Substitutions in a nanobody designed against a DUF2190 family protein

The target was a DUF2190 family protein from Hyphomicrobiales.

Target sequence: MPTSFHNKVSLQGFHFEDSLFTFKLANGITKADEGKAVAFGAAANTVKLVGDGDAIIGRLEVVEDRKVEGQLVGTVALRFINTLPKGAGETITIGQSVCGDGTAGAVRAKVVADDDYGKYNIVVEVLATEVVVAQV

Starting nanobody, numbered sequentially along the chain: QVQLQESGGGLVQAGGSLRLSCAASGSIAGFRIMDWDRQAPGKQRELVATIIGYAFTIYADSVKGRFTISRDNAKNTVYLQMNSLKPEDTAVYYCNAYRLGEDLKVEEYWGQGTQVTVSS

This is the structural model for those sequences.
Amino acid sequence: MPTSFHNKVSLQGFHFEDSLFTFKLANGITKADEGKAVAFGAAANTVKLVGDGDAIIGRLEVVEDRKVEGQLVGTVALRFINTLPKGAGETITIGQSVCGDGTAGAVRAKVVADDDYGKYNIVVEVLATEVVVAQV
Amino acid sequence: QVQLQESGGGLVQAGGSLRLSCAASGSIAGFRIMDWDRQAPGKQRELVATIIGYAFTIYADSVKGRFTISRDNAKNTVYLQMNSLKPEDTAVYYCNAYRLGEDLKVEEYWGQGTQVTVSS
């Protein structure tokens, strides 16, 4: 069913059906990075924290360090309504779309037209250090 | 408003193959993620396959190596090629997608479903 948003509606923590997936995580990611934005990494089935201008694949929900097995894995929400960190000094307003910021895993307002995936996310709430993003 | 319509279901013997199509009435270029789900009688709906963009694919463990999702934006169609079919693949198969509408509305689209029946 379609969901519409007014100027200030918080649906934080909402996950669409079948939106949580397991990926390998790039080296350097830790549990402290839970809640940050991720992009496709270079290796197969791998995500990294978003860098500047990266399309946001999803939100990193859970980091699982399987050091005995030599695997760092995470649960990523591909579709969500939840917080992402704002890049330091970035101004973001409700209704804008976001991409990766120069601060790894943080986001900024997109300043160009659609990326390769079209328009897939929108800011629905602005907080002090985070934004609430609806991403499909 | 886009509409999704599945086709290609039917009755097939175990070990056989079917190709499902999900035809859209408009452009699918705006759908970042497109999915195939299935629901067998008396069971909860489950994700079968996901395609992100043009080529990044994710499969349920029960279908890995047997099913392939693909999309053709020029034909506004998503496919599910199902090989080595098993009786436990019997279900109604649905395609679905989400996109952002012009009024800050998240739009959810589901097809009507197509029945796949695999006999032993």
């Amino acid at each position: 069913m379609p969901t519409s948003f007014h100027n200030k509606v918080s649906l934080q923590g909402f996950h669409f059906e079948d939106s949580l997936f397991t990926f390998k995580l790039a080296n350097g990611i830790t549990k402290a990075d839970e809640g940050k934005a991720v992009a496709f990494g270079a290796a197969a089935n791998t995500v990294k924290l978003v860098g500047d201008g990266d399309a946001i694949i999803g939100r990193l929900e859970v980091v699982e360090d399987r050091k005995v097995e030599g695997q760092l894995v995470g649960t990523v929400a591909l579709r969500f309504i939840n917080t992402l960190p704002k890049g330091a000094g970035e101004t973001i307003t409700i209704g804008q779309s976001v991409c990766g910021d120069g601060t790894a895993g943080a986001v900024r307002a997109k300043v160009v037209a659609d990326d390769d995936y079209g328009k897939y996310n929108i800011v629905v709430e602005v907080l002090a250090t985070e934004v609430v993003v609806a991403q499909v | 408003q886009v509409q999704l319509q599945e086709s290609g279901g039917g009755l097939v013997q175990a070990g056989g193959s079917l190709r499902l199509s999900c035809a859209a009435s408009g452009s699918i270029a705006g759908f970042r993620i497109m999915d195939w789900d299935r629901q067998a009688p008396g069971k909860q709906r489950e994700l079968v396959a996901t395609i992100i963009g043009y080529a990044f694919t994710i499969y349920a463990d029960s279908v890995k190596g047997r099913f392939t999702i693909s999309r053709d934006n020029a034909k506004n169609t998503v496919y599910l090629q199902m090989n080595s079919l098993k009786p436990e693949d019997t279900a109604v198969y649905y395609c679905n997608a989400y996109r952002l509408g012009e009024d800050l509305k998240v739009e959810e689209y589901w097809g009507q479903g197509t029945q796949v029946t695999v006999s032993s």

All structures and binding effects described here were computed, and none was measured.

In trial 1, L104W+K105E in CDR3 was predicted to strengthen binding. Binder L104 had rested against target I122, whereas the larger tryptophan also reached N7 and I94. Binder K105 had packed against target S4, but the glutamate only grazed T3 and S4. Broader coverage by the indole ring was a plausible source of the gain, although the substitutions were not tested separately. This variant became the current lead.

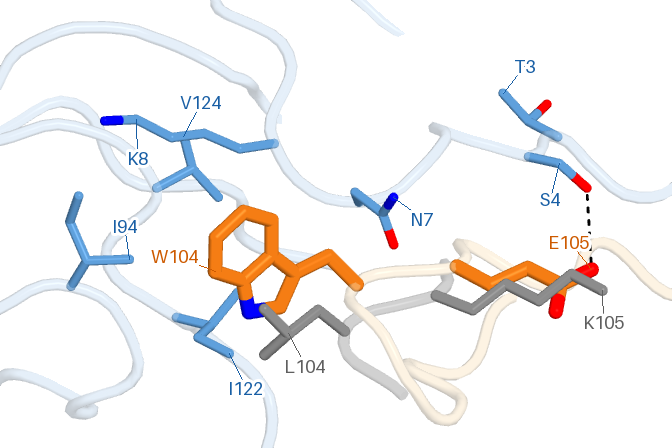
L104W+K105E near target S4, N7, I94 and I122, with old side chains in gray, new ones in orange and target residues in blue. Throughout, dashed lines are the polar contacts of just the one model drawn; some don't hold up in repeat predictions, and the text doesn't count them.

Trial 2, F56I+L100D, was predicted to be strongly deleterious and was not retained. No reliable binding pose emerged. In the current lead, F56 in CDR2 lay against target F23 and F40, and L100 in CDR3 contacted target K119 through I122 as well as V136. Placing a carboxylate beside I122 and V136 may have been costly, as may removing the ring from an aromatic patch.

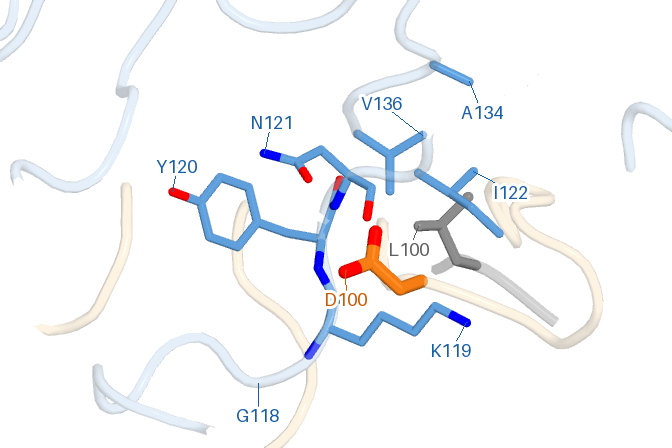
L100D overlaid on the earlier pose, with target K119, Y120, I122 and V136.

In trial 3, D35N+V106I was predicted to be neutral, leaving the current lead unchanged. Neutralizing binder D35 in CDR1 removed its salt bridge with target R79. The pose shifted, and binder residue 106 in CDR3 moved its backbone hydrogen bond from target T3 to V9. Its packing moved from target T3 and F5 to L11 and F14, while F16 and V136 remained in contact. Binder Y98 left target V136, but binder L4 gained a backbone hydrogen bond to target S4, and binder E105 and E107 met target K8. These gains may have offset the losses.

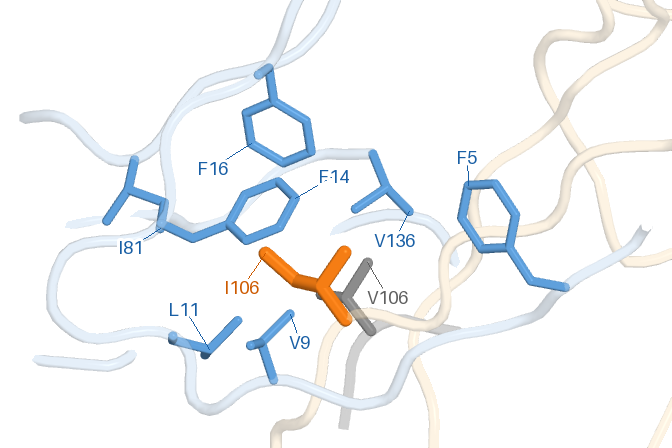
V106I among target F5, V9, L11, F14, F16 and V136.

The G53D+Y98H+W104V variant of trial 4 ranked far worse and was discarded. Binder Y98 in CDR3 had packed against target F16, R79 and V136, but histidine only brushed the latter two. Valine at binder position 104 kept target I122 and lost N7 and I94. In the shifted pose, the new CDR2 aspartate lay against nonpolar target F40, and binder T50 left target F21. Both reduced packing and a poorly placed charge could have contributed.

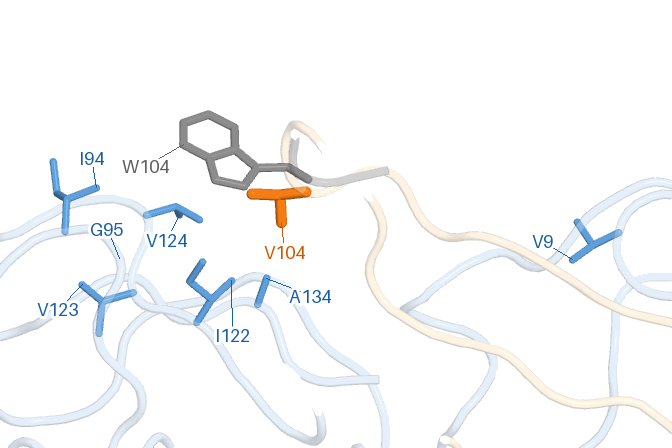
W104V beside target I94, I122 and V124.

For trial 5, I33W+R99K was expected to give a much weaker binder, and the current lead was kept. The variant could not be placed on the target with confidence. Binder I33 in CDR1 had fitted against target L78 and R79, where tryptophan may have been too bulky. Binder R99 in CDR3 had made only marginal contact with target V136, and lysine preserved its charge, making position 33 the likelier cause.

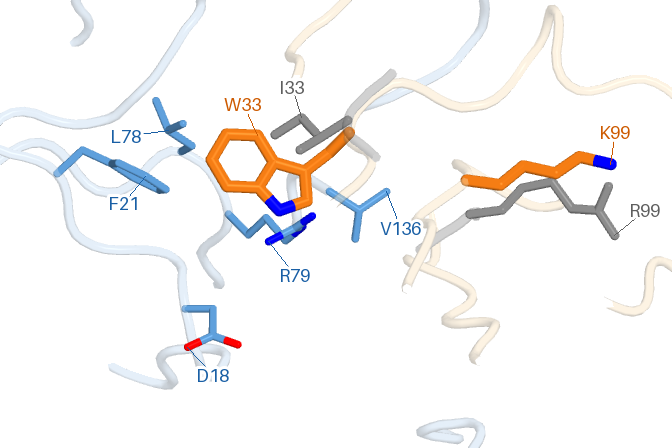
I33W+R99K overlaid on the earlier pose, with target L78, R79 and V136.

Trial 6 introduced I58F+W104H, which was predicted to weaken binding greatly and was dropped. Binder I58 in CDR2 had packed against target F21 and F23, and a rigid phenyl ring may have crowded them. Histidine at binder position 104 offered a smaller, more polar surface to target I94 and I122. Without a dependable pose, neither explanation could be checked.

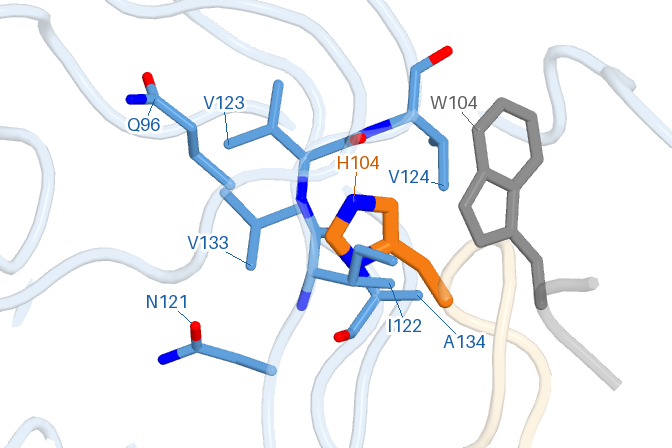
W104H overlaid on the earlier pose, near target I122, V123 and V124.

In trial 7, I33D+I52D+F56W ranked far below the current lead, which was retained. The binding mode was unresolved. Binder I33 and the CDR2 residue I52 had both contacted target L78, with I52 also touching F40. Aspartates there would have been costly to strip of water, even with target R79 nearby. Tryptophan at binder position 56 also added bulk where phenylalanine had met target F23 and F40.

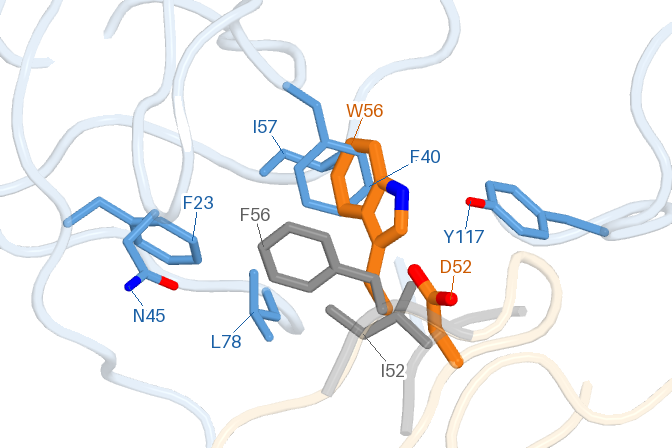
F56W and I52D overlaid on the earlier pose, with target F23, F40 and L78.

I52V+R99K+L100A, in trial 8, was predicted to be highly deleterious and was set aside. It yielded no convincing pose. Valine shortened the binder side chain facing target F40 and L78, and alanine removed most of the one facing target K119 through I122 and V136. No charge changed, so lost packing was a reasonable inference, although an effect of binder K99 could not be excluded.

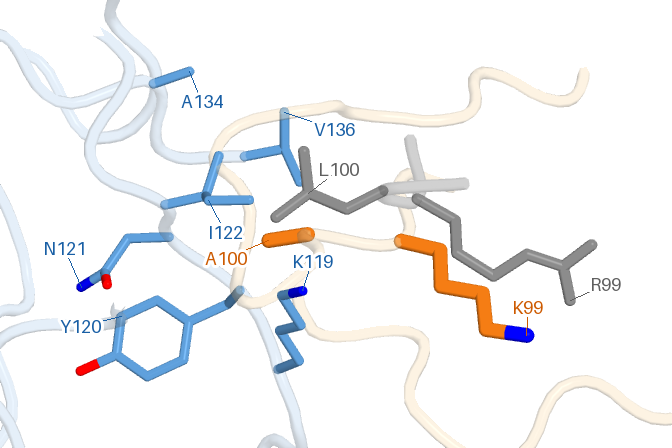
L100A and R99K overlaid on the earlier pose, with target K119, I122 and V136.

Trial 9 combined I33E+L100K+W104F, and a large loss of binding was predicted. The variant had no well-defined pose and was not adopted. Charges replaced the aliphatic binder side chains that had met target L78 and R79 (position 33) and I122 and V136 (position 100), and the new lysine may also have been repelled by target K119. Phenylalanine kept binder position 104 aromatic, but with less surface to span target N7, I94 and I122.

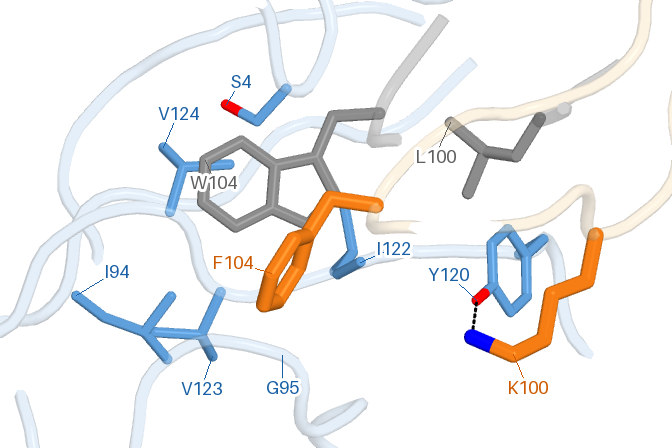
W104F and L100K near target I94, Y120, I122 and V124.

With Y54R+L100S+V106P, trial 10 ranked much worse, and the current lead stood. Binder Y54 in CDR2 had rested on target D116, but the prospect of an arginine salt bridge did not produce a credible pose. Serine removed the leucine surface from binder position 100. Proline lacks an amide hydrogen and constrains the chain, so it may have disrupted the backbone hydrogen bond between binder position 106 and target T3.

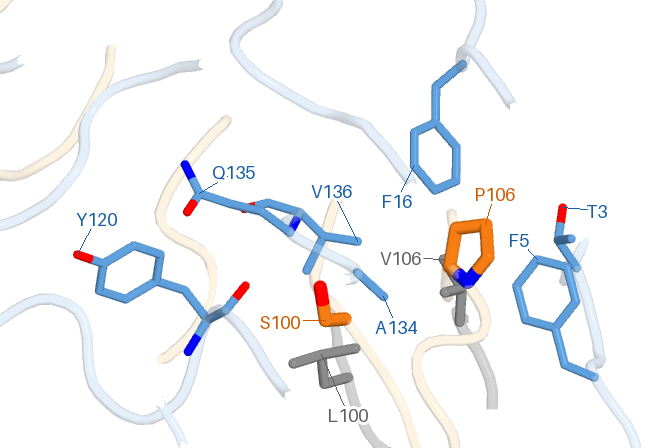
L100S and V106P overlaid on the earlier pose, with target T3, F5, F16 and V136.

In trial 11, A29V+F56L+I58V was predicted to be beneficial and became the current lead. In CDR1, binder V29 packed against target D115, whereas alanine had only skimmed D116 and Y117. Binder L56 kept target F40 and exchanged F23 for I57 and Y120, while binder V58 added target F40 and L78 to F21 and F23. The pose shifted, and binder R32 in CDR1 gave up contact with target Q135 and hydrogen bonds to the backbone of I57 and L78, bonding instead to the backbone of D114, D116 and K119. The smaller CDR2 side chains may have allowed a closer fit, but no substitution could be credited individually.

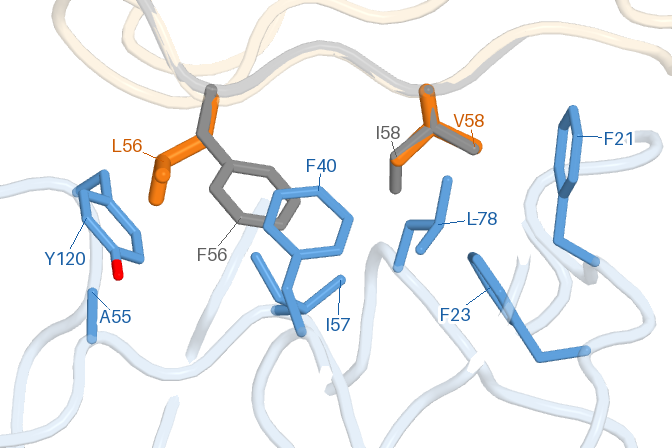
I58V and F56L with target F21, F23, F40, I57, L78 and Y120, with the old binder overlaid on the new pose.

Trial 12, D35Q+T50S, was predicted to weaken binding severely and was not carried forward. No trustworthy pose was found. Glutamine removed the charge that paired binder D35 with target R79, and serine removed a methyl group from binder T50 in CDR2, which now packed against target L78. The salt bridge had been lost without net penalty in trial 3, albeit in another background, so its loss was not a sufficient explanation by itself.

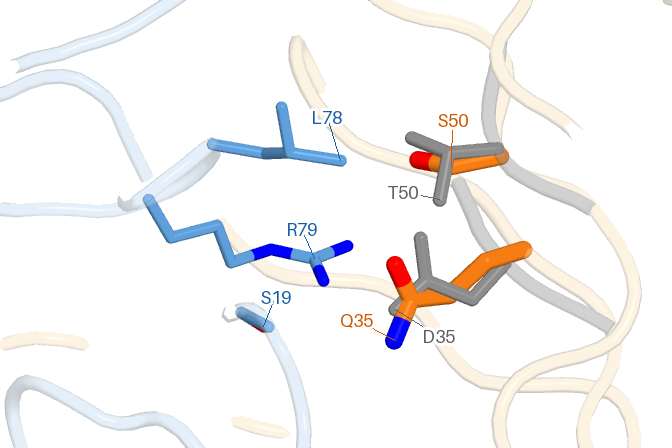
D35Q+T50S overlaid on the earlier pose, with target S19, L78 and R79.

The T50L+N96Y variant of trial 13 was expected to be a far weaker binder and did not replace the current lead. It adopted a different pose, in which binder residue 50 met target I122 instead of L78. Binder N96 in CDR3 had lain at the edge of target R79, whereas tyrosine packed against K119 and hydrogen-bonded to its backbone. The larger side chains may not have fitted the previous arrangement, and their new contacts apparently did not compensate.

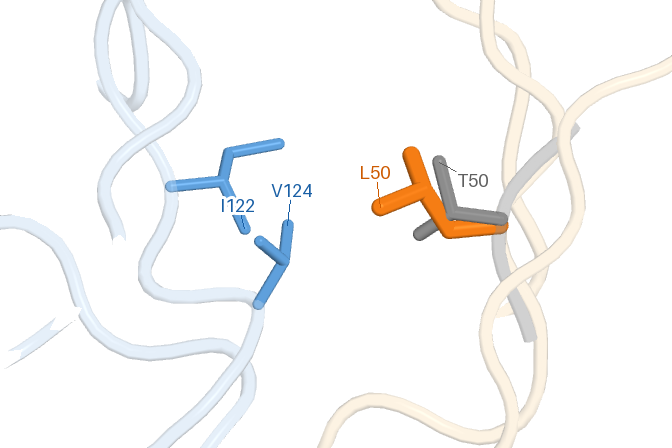
T50L near target I122 and V124, with the old binder overlaid on the new pose.

In trial 14, I33L+I52P+G53V ranked far worse and was abandoned. The pose was uncertain. In the current lead, binder I33 made a backbone hydrogen bond to target R79 and packed against R79, Q135 and V136. Binder I52 lay against target I57 and Y120, with G53 just reaching target Y117 and Y120. Proline followed by a branched residue in place of glycine could have distorted CDR2, and leucine may have fitted position 33 less well.

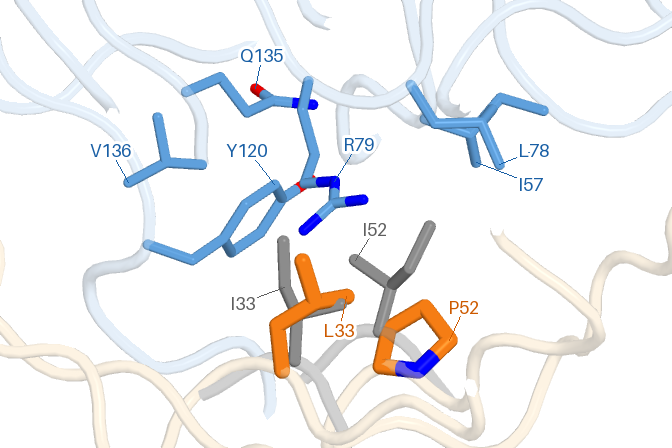
I33L and I52P with target I57, R79, Y120, Q135 and V136.

Trial 15 tested V29A+Y54D+W104L, which was predicted to be markedly deleterious and was not kept. Binder residue 29 lost target D115. Binder Y54 had hydrogen-bonded to target D116 and packed along D116 through G118, but aspartate made no consistent contact, possibly through charge repulsion. Leucine at binder position 104 retained target I122 and V124 but lost F5. As the pose shifted, binder R32 returned to the backbone of target I57, L78 and V136, suggesting that residues 29 and 54 had helped hold the binder against the acidic loop.

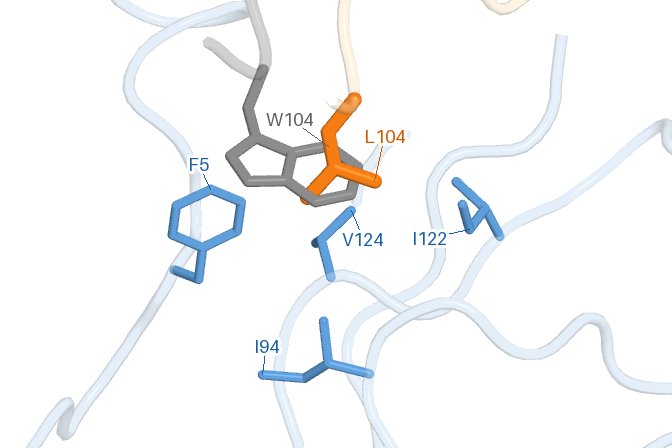
W104L with target F5, I94, I122 and V124.

For F31Y+R32G in trial 16, binding was predicted to be much weaker, so the current lead remained. Glycine eliminated the hydrogen bonds from binder R32 to the backbone of target D114, D116 and K119, along with its packing on Y117 and Y120. The pose moved, separating binder T50, Y54 and L56 from target L78, D116 and Y120, respectively. Binder F31 had scarcely reached target Y117, and tyrosine made no lasting contact, so loss of the arginine was the more probable cause.

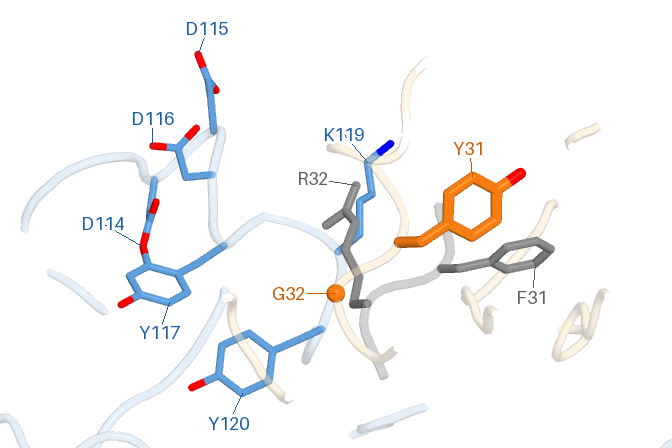
F31Y+R32G beside target D114, D116, Y117, K119 and Y120.

In trial 17, I33E+Y54W ranked well below the current lead, by a large margin, and was not retained. No reliable pose was obtained. Glutamate introduced a charge where binder I33 had packed against target R79, Q135 and V136. Tryptophan lacked the hydroxyl of binder Y54 and may have been unable to preserve the hydrogen bond to target D116.

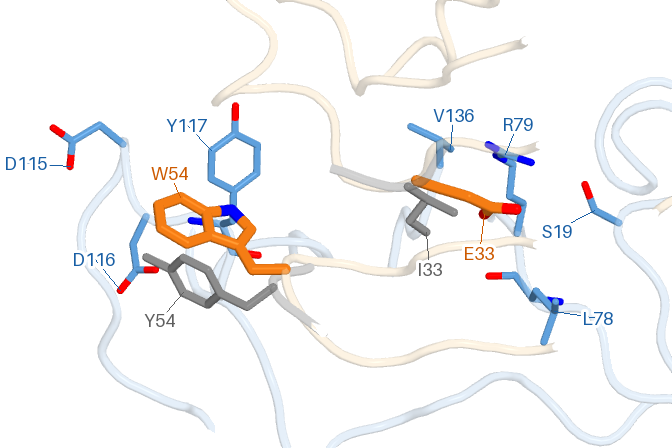
I33E+Y54W overlaid on the earlier pose, with target R79, D116, Y117 and V136.

The best design overall came from trial 11 and carried A29V+F56L+I58V+L104W+K105E. It ranked far better than the starting nanobody, and its interface was predicted with confidence.

Final sequence: QVQLQESGGGLVQAGGSLRLSCAASGSIVGFRIMDWDRQAPGKQRELVATIIGYALTVYADSVKGRFTISRDNAKNTVYLQMNSLKPEDTAVYYCNAYRLGEDWEVEEYWGQGTQVTVSS

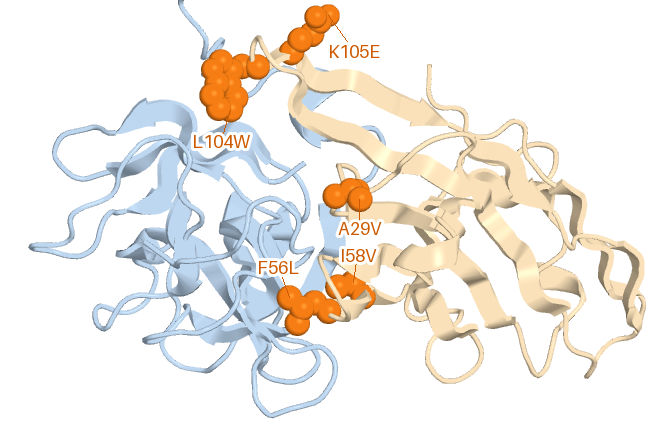
The final complex, with the target in pale blue, the binder in pale orange and side chains differing from the start as orange spheres.

Taken together, the predictions favored moderately sized aliphatic residues, binder I52, L56 and V58, over the surface formed by target F21, F23, F40, I57, L78 and Y120. Around target L78 and R79 they favored binder I33 and T50, with D35 supplying a salt bridge. The target loop from D114 to Y120 was best served by binder R32 bonding to its backbone, Y54 bonding to D116 and V29 packing on D115. In CDR3, the preferred residues were a broad W104 over target F5, I122 and V124, with Y98 and V106 against target F16.

The predictions disfavored charges at nonpolar contacts, added bulk near target L78, proline at binder positions 52 and 106, and removal of binder R32. Every variant replacing binder I33, I52 or W104 ranked far worse, as did every variant replacing L100, although that leucine no longer made a notable target contact in the final pose. Because all trials combined substitutions, these preferences remained inferences about individual positions.